# Fitting a Minibinder to a Beta-Galactosidase Subunit

How does a small protein cover a surface where greasy side chains lie among charges and exposed backbone? Burying hydrocarbon is generally favorable, but each polar group stripped of water needs a new partner. This is the problem posed by our site on the beta subunit of beta-galactosidase from Spirochaetia. All structures and effects on binding here are computational predictions, not measurements.

Target sequence: MLLDLLDNLEWYRLLHPKMQTVIDILDRSLPYEDAVGQHRVDNLSYQILTYMTDEQGVMQSAAERQLHVMLEGEELFSLQDDGQPLVVARFTVSSFVLVAKGEVYRHQQVLNTSCAVKKVVFRLPESEL

Starting 91-residue minibinder: MSKLEKLAEKVLEKIEEAFEEIGEPAEGLVDLEKLLKFLRRDEDDIEPADIPLVFVMFVEDKEGNYFDITVKIINKDGEYDVDVEVEKVSQ

Computed backbone of the complex, before any changes:
């Protein structure tokens, strides 16, 4: 799990062939106006999610490499190991989280007070061409 | 001592230095075993020379103060450069 400022996303271009496409989509502000659900732009799939944070949050496993970008709101985001938090981070606007395939994480968890979150999740599978 | 164990200790030292710079105690806020387990999971991300590993740890001390610990690790020809910044934050 990586967490960095969105302004530094270009440092990670070599991690995936489609990273430049992610940067281009974000520079066009498409996810900020997109409706909830699945989207495909320039042969890259991404999902827009909205939810309210709560004290428990939601535990999930990454079926593939994912890049989360916070568009509105904030949440606790934690890497989980054996049901215990290994690293806990504040995930806020202007940041991204990169989750590796097979990592278990908790998200949708209240950071301060329950708030509405909008985020985009880009799917970056290991094999591209 | 393994390369990752040395890295985990270096990260912890830098965390302690960063807390000292802001005048706050670092005692008991970061568990070395958890940090090492985390670094073992991300080892592939820190082996490419030009790609940094950056992560944030949100912690609470015994007095109810909250901190963000930002760690940046770069592998330069088998040597690790570690930079740590600590910010006191509100919940």
């Amino acid at each position: 799990m990586l967490l960095d400022l969105l302004d530094n996303l270009e440092w990670y271009r070599l991690l995936h062939p489609k990273m430049q496409t992610v940067i281009d989509i974000l520079d066009r502000s498409l996810p900020y106006e997109d409706a909830v659900g699945q989207h495909r732009v320039d042969n890259l799939s991404y999902q827009i999610l909205t939810y309210m944070t709560d004290e428990q949050g939601v535990m999930q496993s990454a079926a593939e490499r994912q890049l989360h970008v916070m568009l509105e709101g904030e949440e606790l985001f934690s890497l989980q190991d054996d049901g215990q938090p290994l690293v806990v981070a504040r995930f806020t606007v202007s940041s991204f989280v990169l989750v590796a395939k097979g990592e278990v994480y908790r998200h949708q968890q209240v950071l301060n007070t329950s708030c509405a979150v909008k985020k985009v999740v880009f799917r970056l599978p290991e094999s591209e061409l | 001592m393994s390369k990752l164990e040395k890295l985990a200790e270096k990260v912890l030292e830098k965390i302690e230095e960063a807390f000292e710079e802001i005048g706050e105690p670092a005692e008991g806020l970061v568990d070395l075993e958890k940090l090492l387990k985390f670094l073992r999971r991300d080892e592939d991300d820190i082996e490419p020379a030009d790609i940094p590993l950056v992560f944030v740890m949100f912690v609470e001390d015994k007095e109810g103060n909250y901190f963000d610990i930002t760690v940046k690790i770069i592998n330069k020809d088998g040597e690790y450069d570690v930079d740590v910044e600590v910010e006191k934050v509100s919940q």

Each round edits the baseline, the best binder so far.

## Round 1

What happens with F to Y at position 38, I to K at position 51 and V to R at position 54?

Result: The ranking hardly moves, and the baseline stays. Binder Y38 adds a hydrogen bond to target M1's backbone, while K51 loses target L15. Binder R54 trades backbone pairing with target L3 for a salt bridge to D4. Gains and losses may cancel.

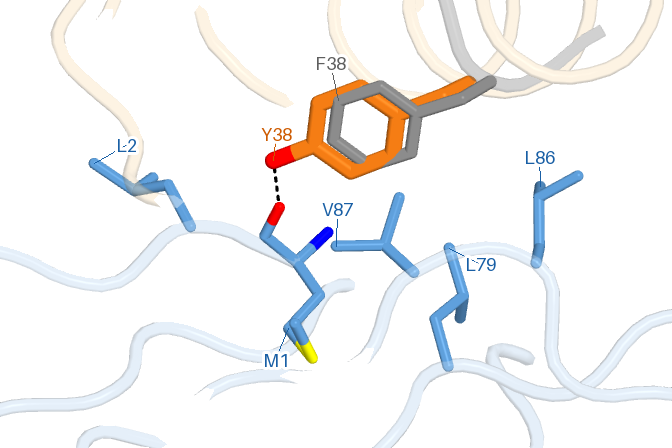
F to Y at position 38, old side chain gray and new orange, with target M1, L79, L86 and V87 in blue. These views use one predicted model apiece and draw its polar contacts as dashes; some don't hold up in repeat predictions, and the text doesn't count them.

## Round 2

What about K to R at position 34, I to K at position 51 and F to Y at position 58?

Result: The combination ranks worse. The original residues touch target L86, L15 and the patch around V88, respectively. The variant cannot be placed reliably, and no single edit can be blamed.

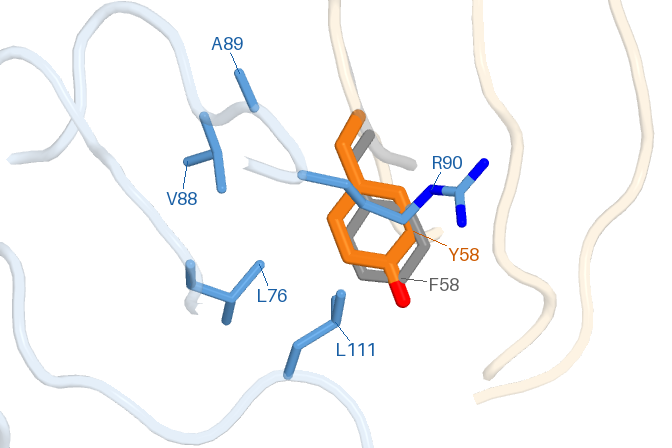
F to Y at position 58, with target L76, V88, A89, R90 and L111.

## Round 3

How does I to K at position 51 fare alone?

Result: It is predicted to diminish binding. In a binder loop, I51 rests against target L15, whereas lysine only grazes target W11. Losing that hydrophobic contact is a plausible cost.

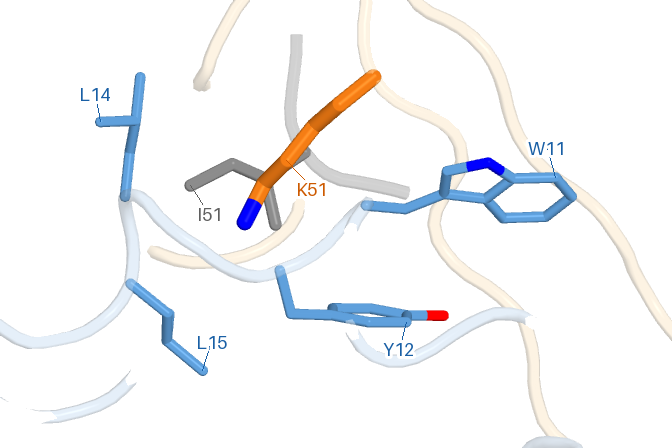
I to K at position 51, with target W11, Y12, L14 and L15.

## Round 4

What follows from F to K at position 38, R to Q at position 41 and F to M at position 58?

Result: The calculation strongly disfavors the set and finds no dependable binding arrangement. Two rings that cover target leucines and valines disappear, along with salt bridges to target D81 and E103. Their separate costs are unknown.

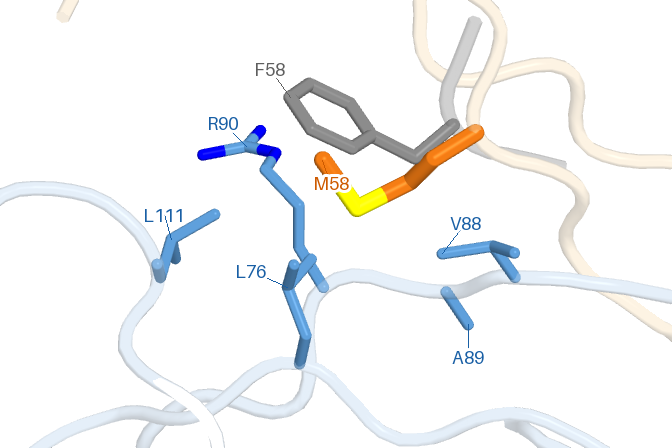
F to M at position 58, overlaid on the baseline pose, with target L76, V88 and L111.

## Round 5

Does Q to Y at position 91, the binder's last residue, matter?

Result: This is a poorer predicted binder. Packing replaces a backbone hydrogen bond to target N112, and binder I51 and P52 lose contact with target L15 and Y12. The ring apparently fails to repay those losses.

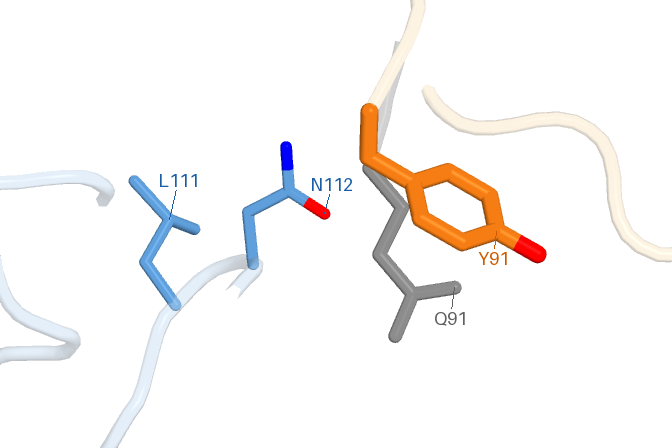
Q to Y at position 91, with target L111 and N112.

## Round 6

What does F to Y at position 58 do by itself?

Result: It is predicted to stabilize the complex and joins the baseline. On the binder's first strand, tyrosine keeps the backbone hydrogen bond to target V88 and still lies against L76, A89, R90 and L111. Its hydroxyl may suit this partly polar patch, but no new contact explains the gain.

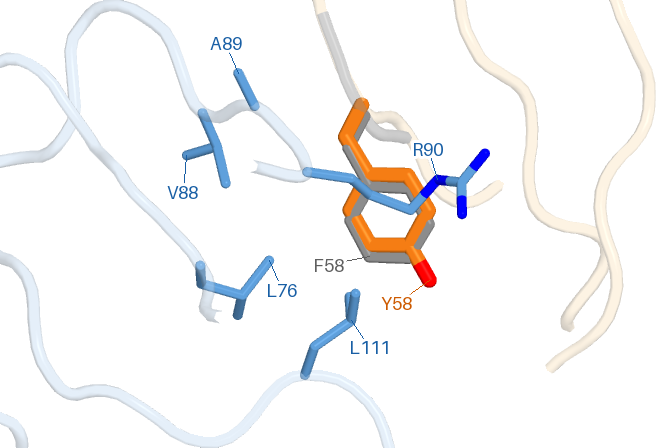
F to Y at position 58, with target L76, V88, A89, R90 and L111.

## Round 7

How about F to M at position 38, in the binder's second helix?

Result: Methionine ranks worse. In this baseline, phenylalanine touches target M1, L79 and V87, while its replacement reaches only V87. A flexible, unbranched chain may fill this hydrophobic patch less well.

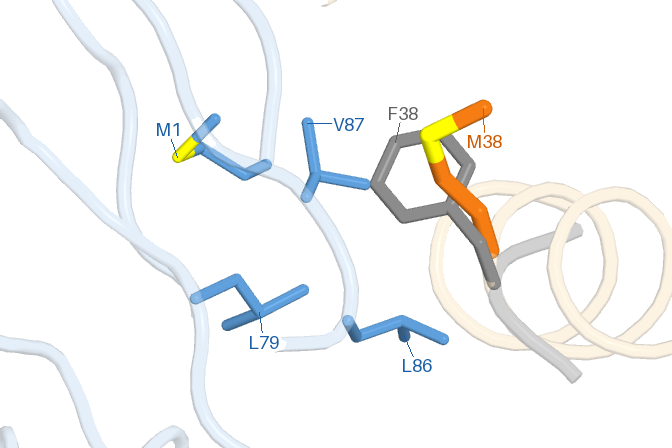
F to M at position 38, with target M1, L79, L86 and V87.

## Round 8

What comes of D to E at position 68, on the binder's second strand?

Result: The edit is predicted to destabilize the complex greatly. Aspartate forms a salt bridge with target R90, whereas the glutamate variant has no trustworthy pose. Since the charge is unchanged, the extra methylene may spoil the geometry.

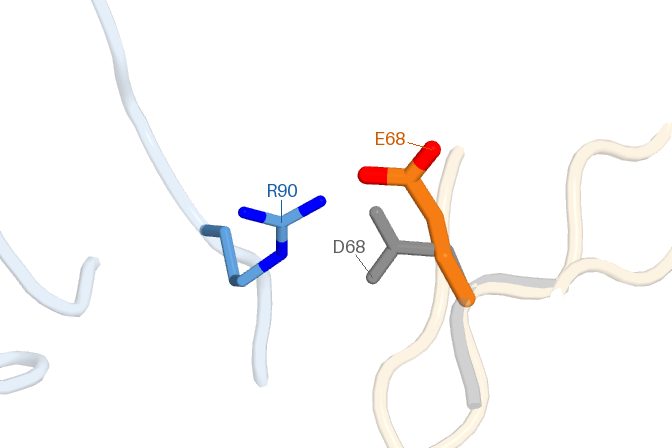
D to E at position 68, overlaid on the baseline pose, with target R90.

## Round 9

And D to N at position 68?

Result: It also ranks far worse, again with uncertain placement. Asparagine is about the size of aspartate but offers target R90 no charge. Together, these two rounds suggest that both length and charge matter.

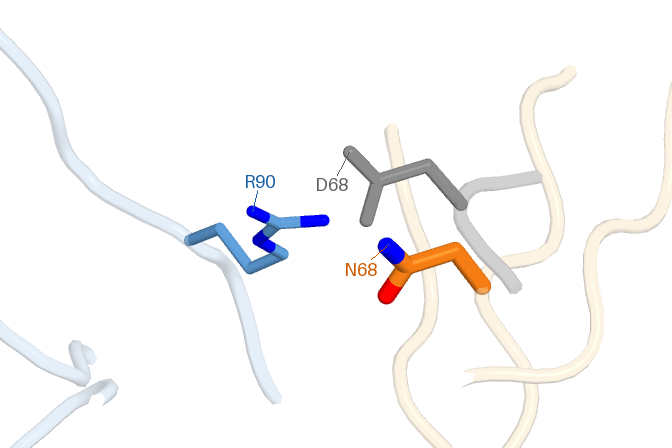
D to N at position 68, with target R90.

## Round 10

Where do K to Y at position 37, I to D at position 51 and V to L at position 89 lead?

Result: They give a much poorer predicted binder with no settled pose. Previously, binder K37 pairs with target D81, I51 touches target L15, and V89 touches target R90. Disturbing any of these could contribute.

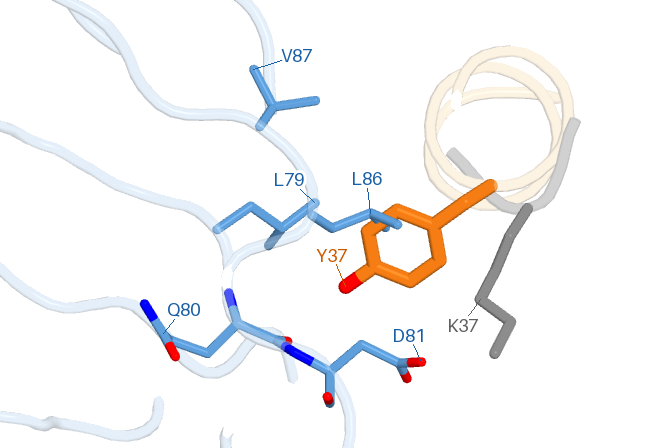
K to Y at position 37, overlaid on the baseline pose, with target D81 and L86.

## Round 11

What should we expect from V to Q at position 54, on the binder's first strand?

Result: The calculation favors it, and it is carried forward. Like valine, glutamine pairs its backbone with target L3. Its amide adds hydrogen bonds to L3's backbone and to target D4, and a backbone hydrogen bond to target Y12 appears. Satisfying these polar groups probably helps, as may a new salt bridge between binder D45 and target R65.

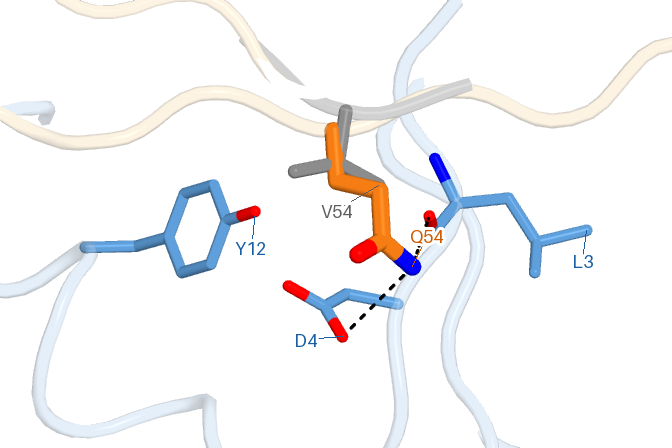
V to Q at position 54, with target L3, D4 and Y12.

## Round 12

How does I to K at position 51 behave on this baseline?

Result: Predicted binding diminishes sharply. Lysine lies against target W11 but gives up isoleucine's contacts with target L14 and L15, presumably leaving those leucines exposed.

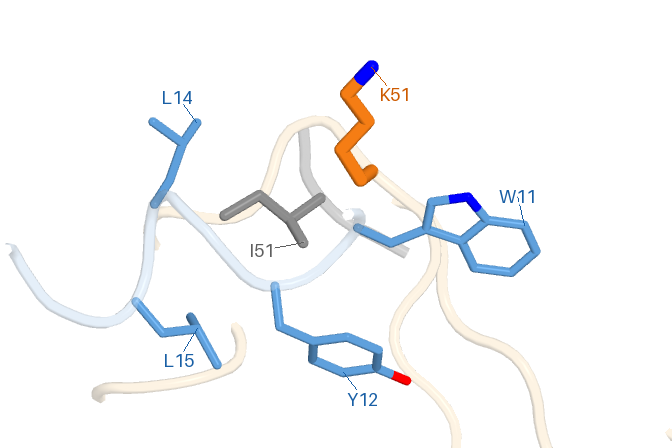
I to K at position 51, with target W11, L14 and L15.

## Round 13

What is the effect of Y to W at position 58?

Result: Tryptophan ranks far worse, although it touches the same target residues. Elsewhere, binder R41 and Q54 each lose a hydrogen bond to the target backbone, so the larger ring may nudge the binder out of position.

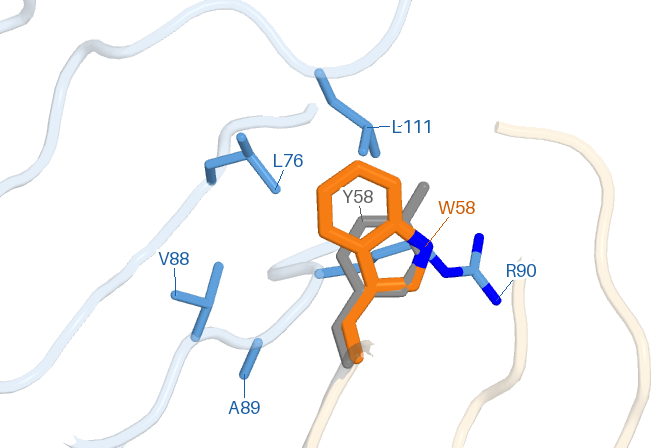
Y to W at position 58, with target L76, V88, A89, R90 and L111.

## Round 14

How does the complex respond to R to N at position 41?

Result: The edit is heavily disfavored, and the calculation cannot place the binder with confidence. From the second helix, arginine forms salt bridges with target D81 and E103, bonds to Q80's backbone and leans on L79. Short, neutral asparagine probably cannot span that network.

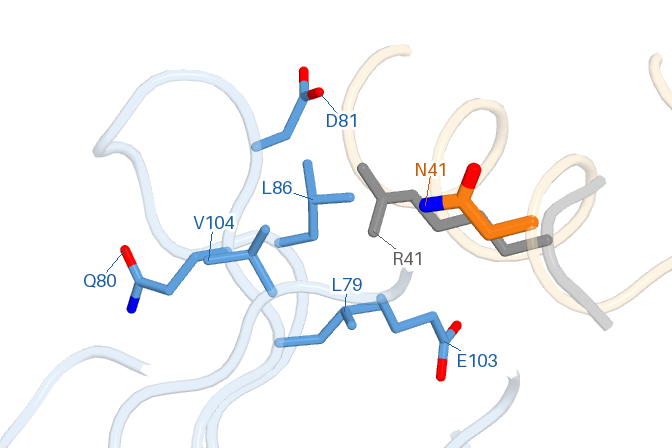
R to N at position 41, with target L79, Q80, D81 and E103.

## Round 15

What about P to N at position 52, in the loop before the binder's first strand?

Result: This is a far poorer predicted binder. Contact with target W11 survives, but a backbone hydrogen bond to target Y12 goes, as does binder R41's bridge to target E103. Proline's rigidity may hold the loop in a useful shape.

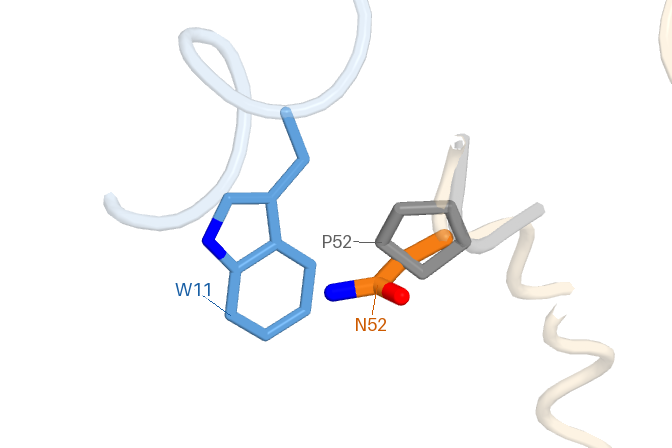
P to N at position 52, with target W11.

## Round 16

What happens with D to I at position 42, A to L at position 49 and I to K at position 51?

Result: The trio is predicted to boost binding and becomes the baseline. Binder I42 exchanges contacts with target M1 for packing against L2, and removes a negative charge near target E103. Binder L49 reaches target Y12 and L15, where alanine makes no lasting contact, while K51 meets target W11.

Because the lysine alone ranks far worse, one or both companions probably compensate, perhaps by covering L15 again or easing charge repulsion. Neither is tested separately.

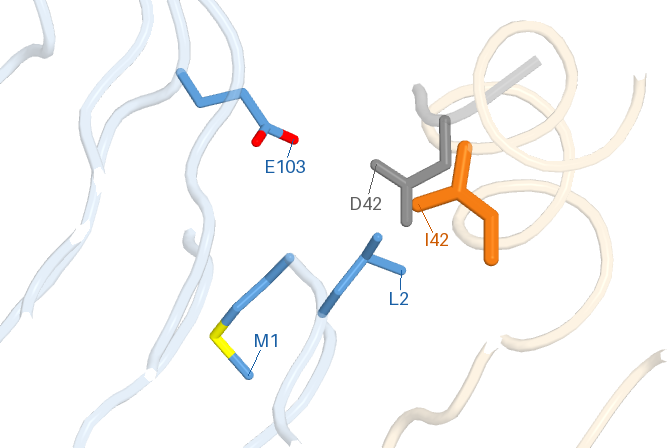
D to I at position 42, with target M1, L2 and E103.

## Round 17

What does V to T at position 89 change?

Result: Predicted binding is essentially unaltered, and the baseline keeps valine. Both similarly shaped side chains rest against target R90 from the binder's terminal loop, and the hydroxyl gains no target partner.

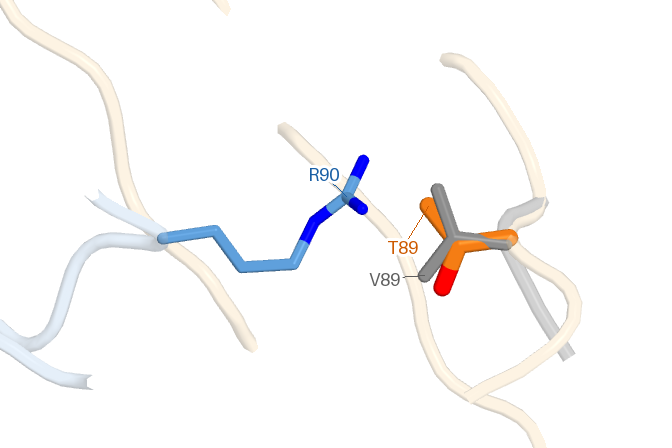
V to T at position 89, with target R90.

## Round 18

How does F to I at position 38 compare?

Result: It ranks about level, so phenylalanine stays. Isoleucine loses target M1 and L79 but holds L86 and V87, suggesting that a branched hydrophobic side chain can stand in for the ring.

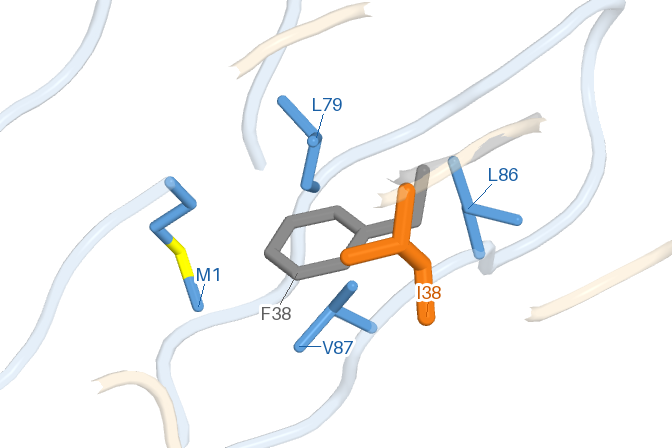
F to I at position 38, with target M1, L79, L86 and V87.

## What does this target want?

The best design comes from round 16 and ranks far better than the start. It carries I42, L49, K51, Q54 and Y58.

Final sequence: MSKLEKLAEKVLEKIEEAFEEIGEPAEGLVDLEKLLKFLRRIEDDIEPLDKPLQFVMYVEDKEGNYFDITVKIINKDGEYDVDVEVEKVSQ

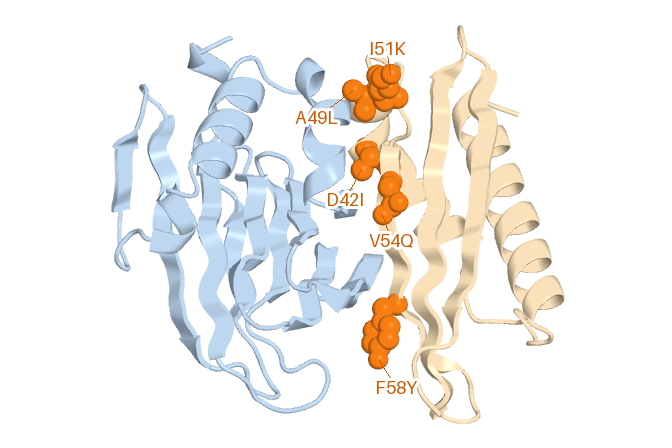
The final complex, target pale blue and binder pale orange, with side chains that differ from the start as orange spheres.

On the binder's strands, the predictions favor backbone pairing with target L3 and V88, supported by glutamine's hydrogen bonds at position 54 and tyrosine's packing at 58. They also favor well-matched charges: aspartate at 68 for target R90, and arginine at 41 for target D81 and E103.

Around these anchors, the calculation prefers a bulky hydrophobic residue at 38, either phenylalanine or isoleucine, and proline at 52. Hydrophobic residues at 42 and 49 are favored as a pair, in the company of K51, while position 89 accepts valine or threonine.

The predictions argue against tryptophan at 58, methionine at 38, tyrosine at 91, asparagine at 41 or 52, and lengthening or neutralizing D68. They also disfavor lysine at 51 when no other hydrophobic side chain covers target L15.